The surface this binder covers is a largely helical face of a DUF465 domain-containing protein from Acidobacteriota, where charged side chains surround an exposed leucine and tyrosine. The binder is an 89-residue miniprotein. Structures and outcomes alike come from computational predictions of the interface, and nothing is measured.

Target sequence: MPESANGPDSGFRPLDKHAMDMSTADPVRDELLRTSQQFRDLVNQHAEHEKRLSELQHLSFPSDEEQNEETVLKRQKLAIKDEIYAMMHHAQAGH

Starting binder: SPPEYTLEGLQNLYDEYRKEKDKEKRERILVRLIYGMNYYLKNLSKEGKLSEEEKEIFEKIGELIREAKKKGVNVNYIEWAEDILDVYV

Folding the sequences together gives this model.
């Protein structure tokens, strides 16, 4: 299921490189953030998982429970991101 | 040509990326590579057991993702690619 739509508009400029790196350059993502509570919830859930993962990954000697939590969180974070990109792909195909 | 979500298709996309000099075209190839990689790892590879051939191509893709990250390419797709590799590779 290849992604084919990545045509930035004429307003895309090299001088905004840092803004682009820190923000979305994808108008489909921006529209979903404005219009879909489901999409916003996914983005927030992903951020929460990243925060917890960062904490776990800074541990020098994680317990068995913490190692298992890390593994579970990585899989959950990916599943969230997969849903995010599935919604974006569907929105591009439709308008 | 082979589908982009097969191992051969992923190798072809990698080679296409390496030959392409235009920044926007390279970014489009990278996005296609990420989608294809995700499909392959979820549907065609054996969970938790990559062959040596699979490891080789995904290590090469991982280097490519790290270089694209340093150049500030589309941070959202890079984050997705990192999540995929972190789970499967």
């Amino acid at each position: 299921m290849p992604e084919s739509a990545n045509g930035p508009d004429s307003g895309f400029r090299p001088l905004d490189k840092h803004a682009m790196d820190m923000s979305t350059a994808d108008p489909v993502r921006d529209e979903l953030l404005r219009t879909s509570q489901q999409f916003r919830d996914l983005v927030n859930q992903h951020a929460e998982h990243e925060k917890r993962l960062s904490e776990l990954q800074h541990l020098s000697f994680p317990s068995d429970e913490e190692q298992n939590e890390e593994t579970v969180l990585k899989r959950q974070k990916l599943a969230i991101k997969d849903e995010i990109y599935a919604m974006m792909h569907h929105a591009q195909a439709g308008h | 040509s082979p589908p982009e979500y097969t191992l051969e298709g992923l190798q072809n996309l990698y080679d296409e990326y390496r030959k392409e000099k235009d920044k926007e075209k390279r970014e489009r190839i990278l996005v296609r590579l990420i989608y294809g990689m995700n499909y392959y790892l979820k549907n065609l590879s054996k969970e938790g057991k990559l062959s040596e051939e699979e490891k080789e191509i995904f290590e090469k893709i991982g280097e490519l993702i790290r270089e694209a990250k340093k150049k500030g390419v589309n941070v959202n797709y890079i984050e997705w690619a990192e999540d995929i590799l972190d789970v499967y590779v």

At the start, the binder's fourth helix lies along target Lys74, Arg75, Lys77, Leu78, Lys81 and Tyr85, while its second helix reaches target Asp82. Every swap is in the binder, and each variant is compared with the current lead, the best design so far.

Tyr80Trp's reverse, Trp80Tyr, is the first swap, and the prediction flags a possible large affinity gain. In the fourth helix, tryptophan rests against target Lys81 and Tyr85 and hydrogen-bonds to Asp82. Tyrosine keeps these partners and, as the binder shifts, also meets Phe12 and Leu78. Its slimmer ring probably fits better while still offering the carboxylate a hydrogen bond. This variant becomes the current lead.

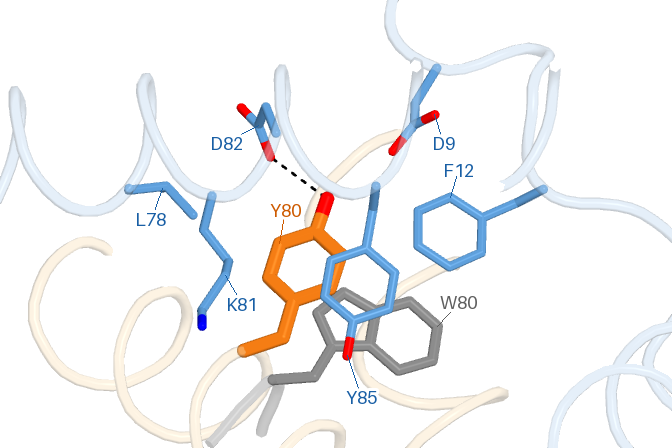
Trp80Tyr near target Leu78, Lys81, Asp82 and Tyr85, with the old binder overlaid on the new pose, the old side chain gray, the new one orange and target residues blue. Dashes in these pictures mark polar contacts in a single prediction; the text follows the consensus of the predictions, so the two can differ.

With Lys42His, Tyr80Gln and Asp83His installed, the binder is predicted to be far inferior. The model cannot place it reliably. The swaps remove the aromatic ring at 80 and salt bridges to target Asp82 and Lys77, but their separate costs are unknown.

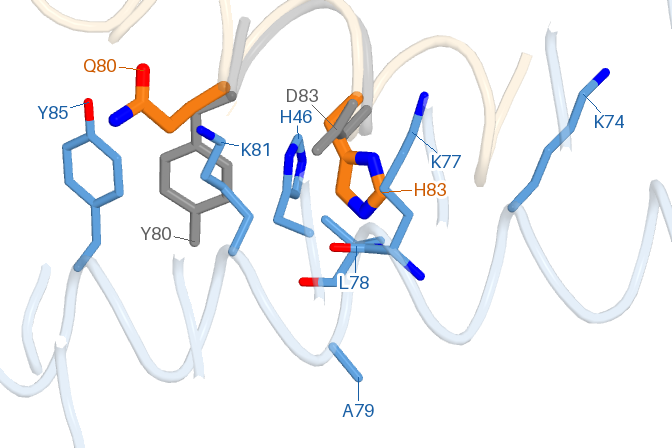
Asp83His and Tyr80Gln overlaid on the earlier pose, near target His46, Lys77, Leu78 and Tyr85.

Tyr35Phe, Asn76Glu and Tyr80Trp together likely make a much poorer binder than the current lead. Phe35 trades target Leu15 for Tyr85 and His89, and Glu76 gains a salt bridge to target Arg29. However, Trp80 lacks tyrosine's contacts with target Phe12 and Leu78, and binder Asp83 loses its hydrogen bond to target His46. The first variant suggests that tryptophan bears part of the cost.

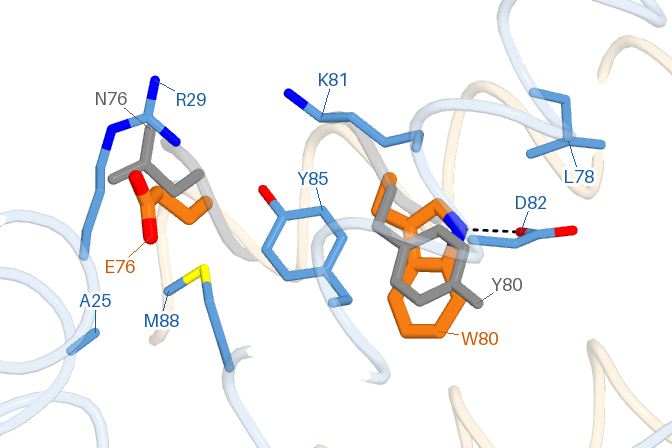
Tyr80Trp and Asn76Glu with target Arg29, Lys81, Asp82 and Tyr85.

The modelled grip of the Lys42Tyr variant loosens. Lysine, on the second helix, forms a salt bridge with target Asp82, whereas tyrosine finds no lasting partner. Losing the charge pair is the likely reason.

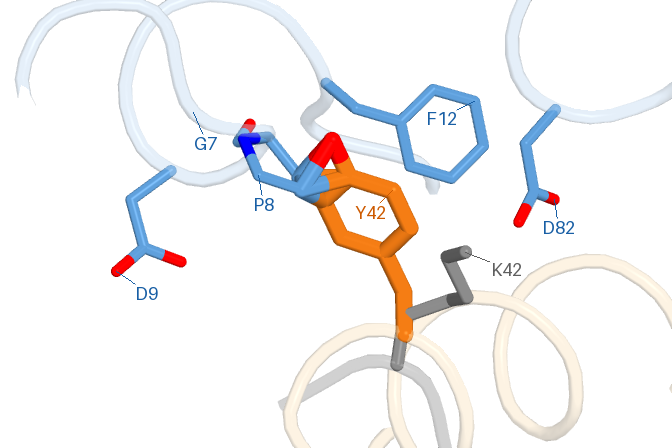
Lys42Tyr with target Asp9, Phe12 and Asp82.

On this prediction, Lys42Val would make binding much weaker. Valine touches target Arg13 in place of bridging to Asp82, and binder Asn38 and Tyr80 both lose target Phe12. Two very different neutral replacements now suggest that this lead needs lysine's positive charge and reach.

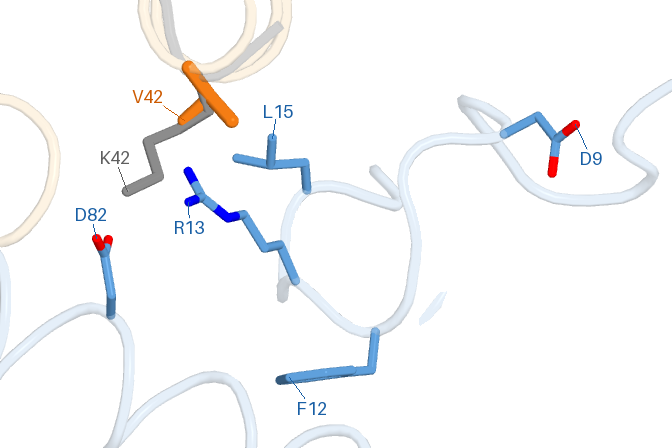
Lys42Val with target Phe12, Arg13 and Asp82.

Against the current lead, Arg32Tyr, Tyr77Trp and Tyr80Pro are predicted to leave a far poorer binder, with no dependable placement. Arg32 has no regular partner in the lead, while Tyr77 lies against target Met22 and Tyr85. Proline is a natural suspect, since it removes Tyr80's ring and hydroxyl and tends to break helices.

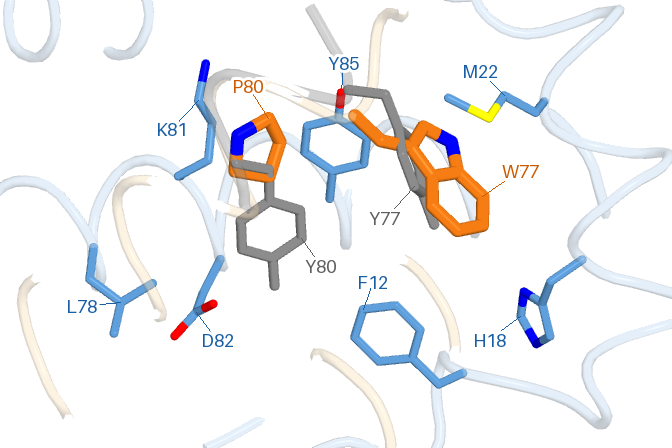
Tyr80Pro and Tyr77Trp overlaid on the earlier pose, near target Met22, Asp82 and Tyr85.

For Ile84Val, the prediction points to a possible affinity loss. Isoleucine sits against target Leu78, which valine, one carbon smaller, only grazes. Binder Asn76 gains contact with target Ala19, apparently too little to make up for the thinner hydrophobic packing.

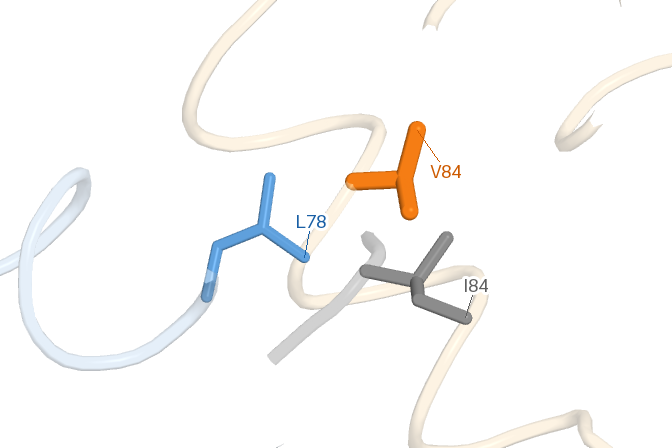
Ile84Val beside target Leu78.

With Arg32Ile, Glu79Lys and Tyr88Leu in place, the binder is expected to prove far inferior. No trustworthy complex emerges. In the lead, Glu79 pairs with target Lys81 and Tyr88 leans on target Leu78. Turning that charge attraction into repulsion may contribute, though the swaps are not separated.

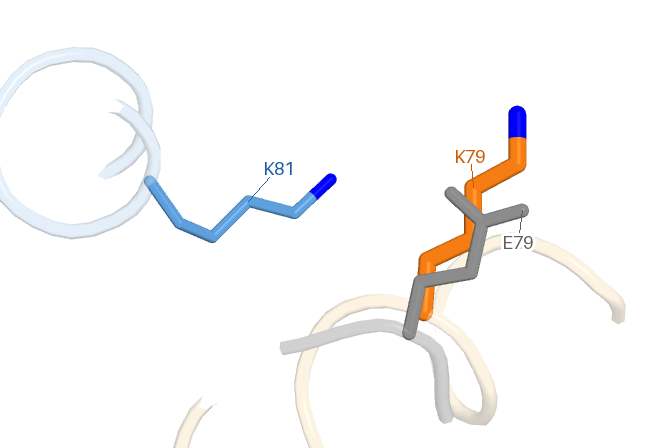
Glu79Lys overlaid on the earlier pose, beside target Lys81.

Glu4Asp likely leaves the binder on par with the current lead. This loop position has no persistent target contact with either acid, so shortening it plausibly matters little. The swap is not kept.

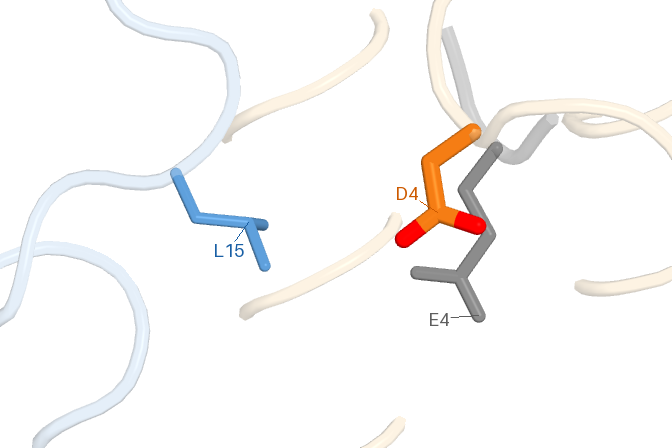
Glu4Asp with target Leu15.

With Tyr35His, Tyr77Phe and Val87Ser, the computed grip loosens sharply, and the binder's position becomes uncertain. In the lead, Tyr35 touches target Leu15, Tyr77 meets target Met22 and Tyr85, and Val87 nestles against target Lys74, Arg75 and Leu78. More polar residues at 35 and 87 may weaken this packing.

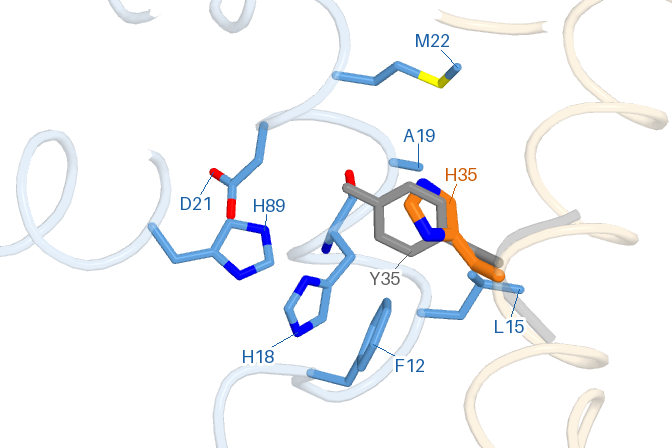
Tyr35His overlaid on the earlier pose, near target Leu15, Ala19 and Met22.

On this prediction, Lys46Arg would make binding essentially no different. The loop residue keeps its charge, and neither version holds on to the target. The current lead stands.

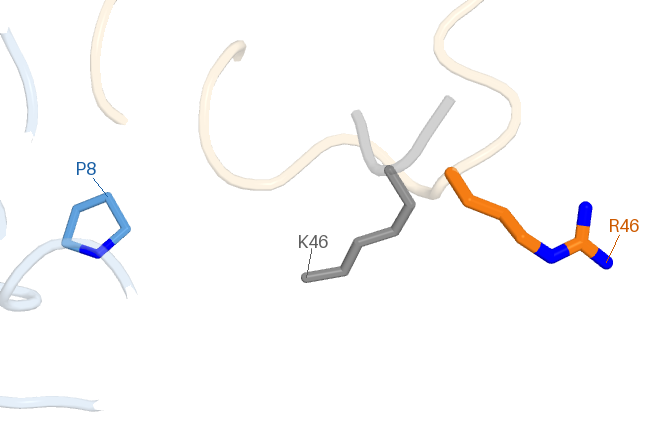
Lys46Arg with target Pro8.

Against the current lead, Tyr35Phe, Ile65Val and Tyr77Ile are predicted to give a better binder. Phe35, on the second helix, leaves target Leu15 for Ala19, Met20, Met22 and Tyr85, a mostly nonpolar patch that should suit a ring without a hydroxyl. Ile77 keeps target Met22 and Tyr85 and adds a backbone hydrogen bond to the latter, while position 65 stays out of contact. Binder Tyr39 also reaches target Leu15 and Asp16, although Tyr80 loses target Phe12. Phe35 appears in an earlier losing variant too, so credit belongs to the combination. All three swaps carry forward.

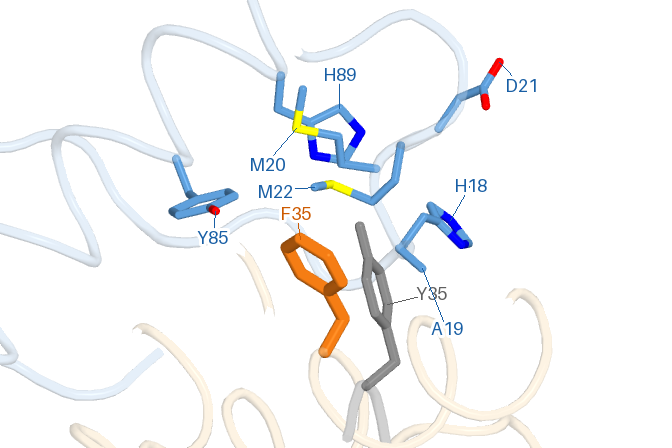
Tyr35Phe with target Ala19, Met20, Met22 and Tyr85.

Asn76His, Asp83Lys and Ile84Tyr raise the possibility of a large affinity loss in the model. The binder docks differently, with His76 at target Phe12 and Pro14 instead of Tyr85. Asp83's links to target His46 and Lys77 vanish, and Lys83 sits near the like-charged target Lys81, probably an unfavorable pairing. Tyr84 keeps target Leu78 and hydrogen-bonds to Asp82 without rescuing the variant.

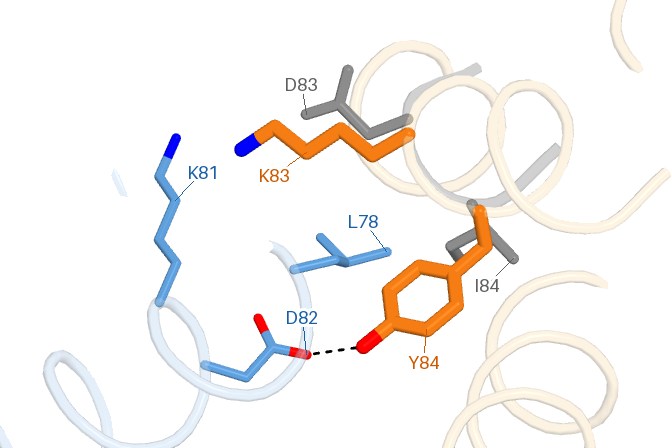
Asp83Lys and Ile84Tyr near target Leu78, Lys81 and Asp82, with the old binder overlaid on the new pose.

Carrying Lys42Ile, Asn74Ala and Ile77Gly, the binder is predicted to be far inferior, and the model settles on no reliable arrangement. The bridge from Lys42 to target Asp82 is again removed. Glycine also strips away the side chain lying against target Met22 and Tyr85, and may destabilize the helix. Binder Asn74, in a loop, only brushes target Met22 in the lead.

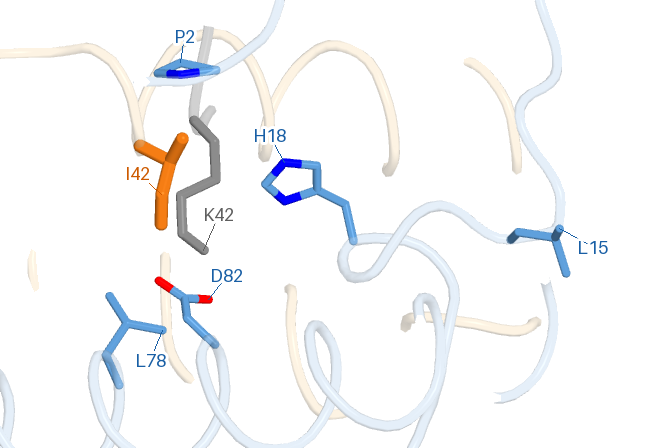
Lys42Ile with target Pro2, Leu15, Leu78 and Asp82.

Arg32Asp, Phe35Leu and Ile77Glu likely yield a binder level with the current lead. Asp32 loses a faint contact with target Ala19, Leu35 retains only target Tyr85, and Glu77 gives up target Met22 but hydrogen-bonds to Tyr85. Elsewhere, binder Asn76 bonds to target Asp26, and binder Asp86 pairs with target Lys77. Polar gains may offset lost packing. The lead is unchanged.

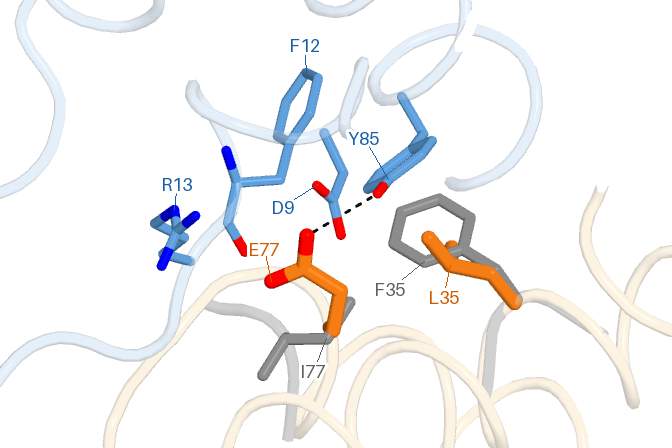
Phe35Leu and Ile77Glu near target Phe12 and Tyr85, with the old binder overlaid on the new pose.

The predicted grip of the variant with Phe35His, Ile77His and Asp83Asn loosens. His35 keeps only target Tyr85, and His77 only target Met22. Asn83 hydrogen-bonds to the target backbone at Lys74 and Leu78, but loses the His46 bond and Lys77 salt bridge. Reduced packing and the missing charge could both contribute.

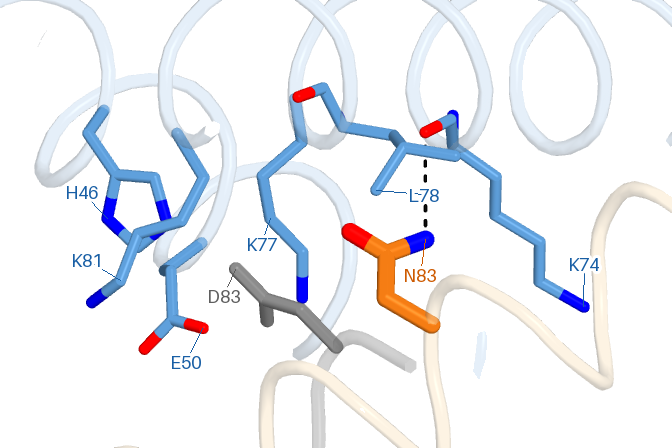
Asp83Asn with target His46, Lys74, Lys77 and Leu78.

On this prediction, Asn38Arg, Asn76Leu and Asp83Glu would make binding stronger. On the second helix, Arg38 replaces a hydrogen bond to target Asp82 with a salt bridge and lies against Leu78. Leu76 keeps the backbone bond to target Tyr85 and adds packing with Ala25 and Arg29. The longer Glu83 still bonds to target His46 and remains near the like-charged Glu50, but its salt bridge moves from Lys77 to Lys81, which binder Glu79 releases. Any of these may help, and all three enter the current lead.

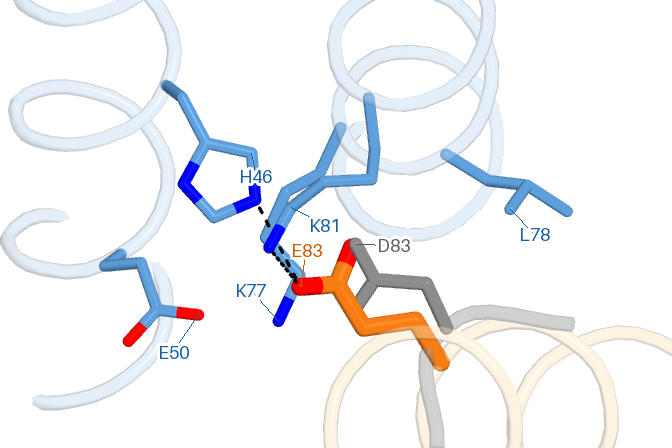
Asp83Glu with target His46, Glu50, Lys77 and Lys81.

Against the current lead, Glu83Leu, Val87Glu and Tyr88Asn are predicted to leave a much poorer binder. Leu83 touches target Lys74, Lys77 and Leu78 but cannot keep the polar links to His46 and Lys81. Glu87 gains a salt bridge to target Arg75 while losing Lys74, and position 88 skims target Leu78 as before. Binder Leu76 also loses target Arg29 and Tyr85. The new charge pair apparently cannot repay these losses.

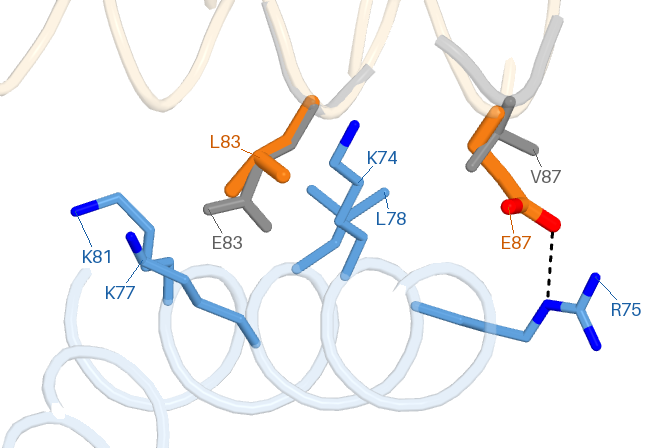
Glu83Leu and Val87Glu near target Lys74, Arg75, Lys77 and Leu78, with the old binder overlaid on the new pose.

For Arg32Lys, Arg38Met and Glu83His, the model signals a possible large affinity loss and finds no convincing binding mode. Arg32 touches target Ala19 in the lead, and its swap is conservative. The likelier causes are the removed charges that pair with target Asp82 and Lys81.

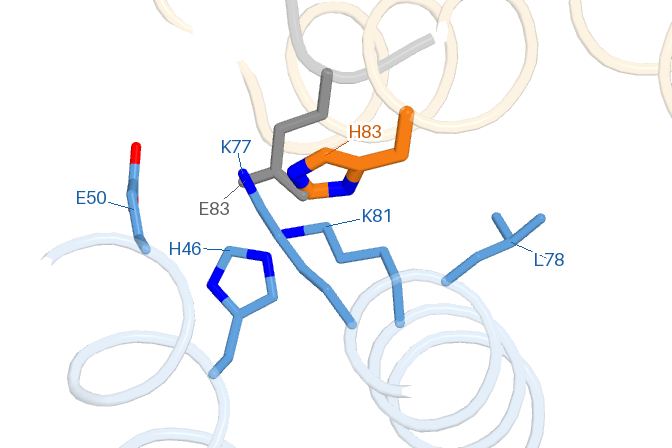
Glu83His with target His46, Glu50, Lys77 and Lys81.

The best design overall carries Tyr35Phe, Asn38Arg, Ile65Val, Asn76Leu, Tyr77Ile, Trp80Tyr and Asp83Glu. It is predicted to bind far better than the start, through a confidently modelled interface.

Final binder: SPPEYTLEGLQNLYDEYRKEKDKEKRERILVRLIFGMRYYLKNLSKEGKLSEEEKEIFEKIGELVREAKKKGVNVLIIEYAEEILDVYV

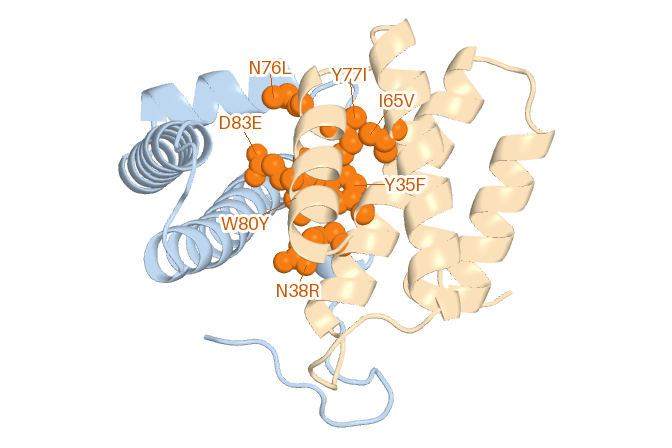
The whole final complex, with the target pale blue, the binder pale orange and side chains that differ from the start as orange spheres.

The predictions favor a binder that covers target Leu78 and Tyr85 while matching the charges around them. Single swaps give the firmest lessons: tyrosine over tryptophan at 80, isoleucine over valine at 84, and lysine over neutral residues at 42. The last suggests that target Asp82 wants a positive partner, a role Arg38 fills in the final model.

Combined swaps more tentatively favor an acid at 83 facing target His46 and the nearby lysines, and nonpolar Phe35, Leu76 and Ile77 around target Met22, Ala25 and Tyr85, although 35 and 77 tolerate some change. Binder Asp86 and Val87 hold the region around target Lys74, while conservative swaps at loop positions 4 and 46 offer little. The predictions argue against shrinking the side chain at 84, removing the charge that meets Asp82 and, less certainly, putting positive residues opposite Lys81 or proline and glycine within the fourth helix.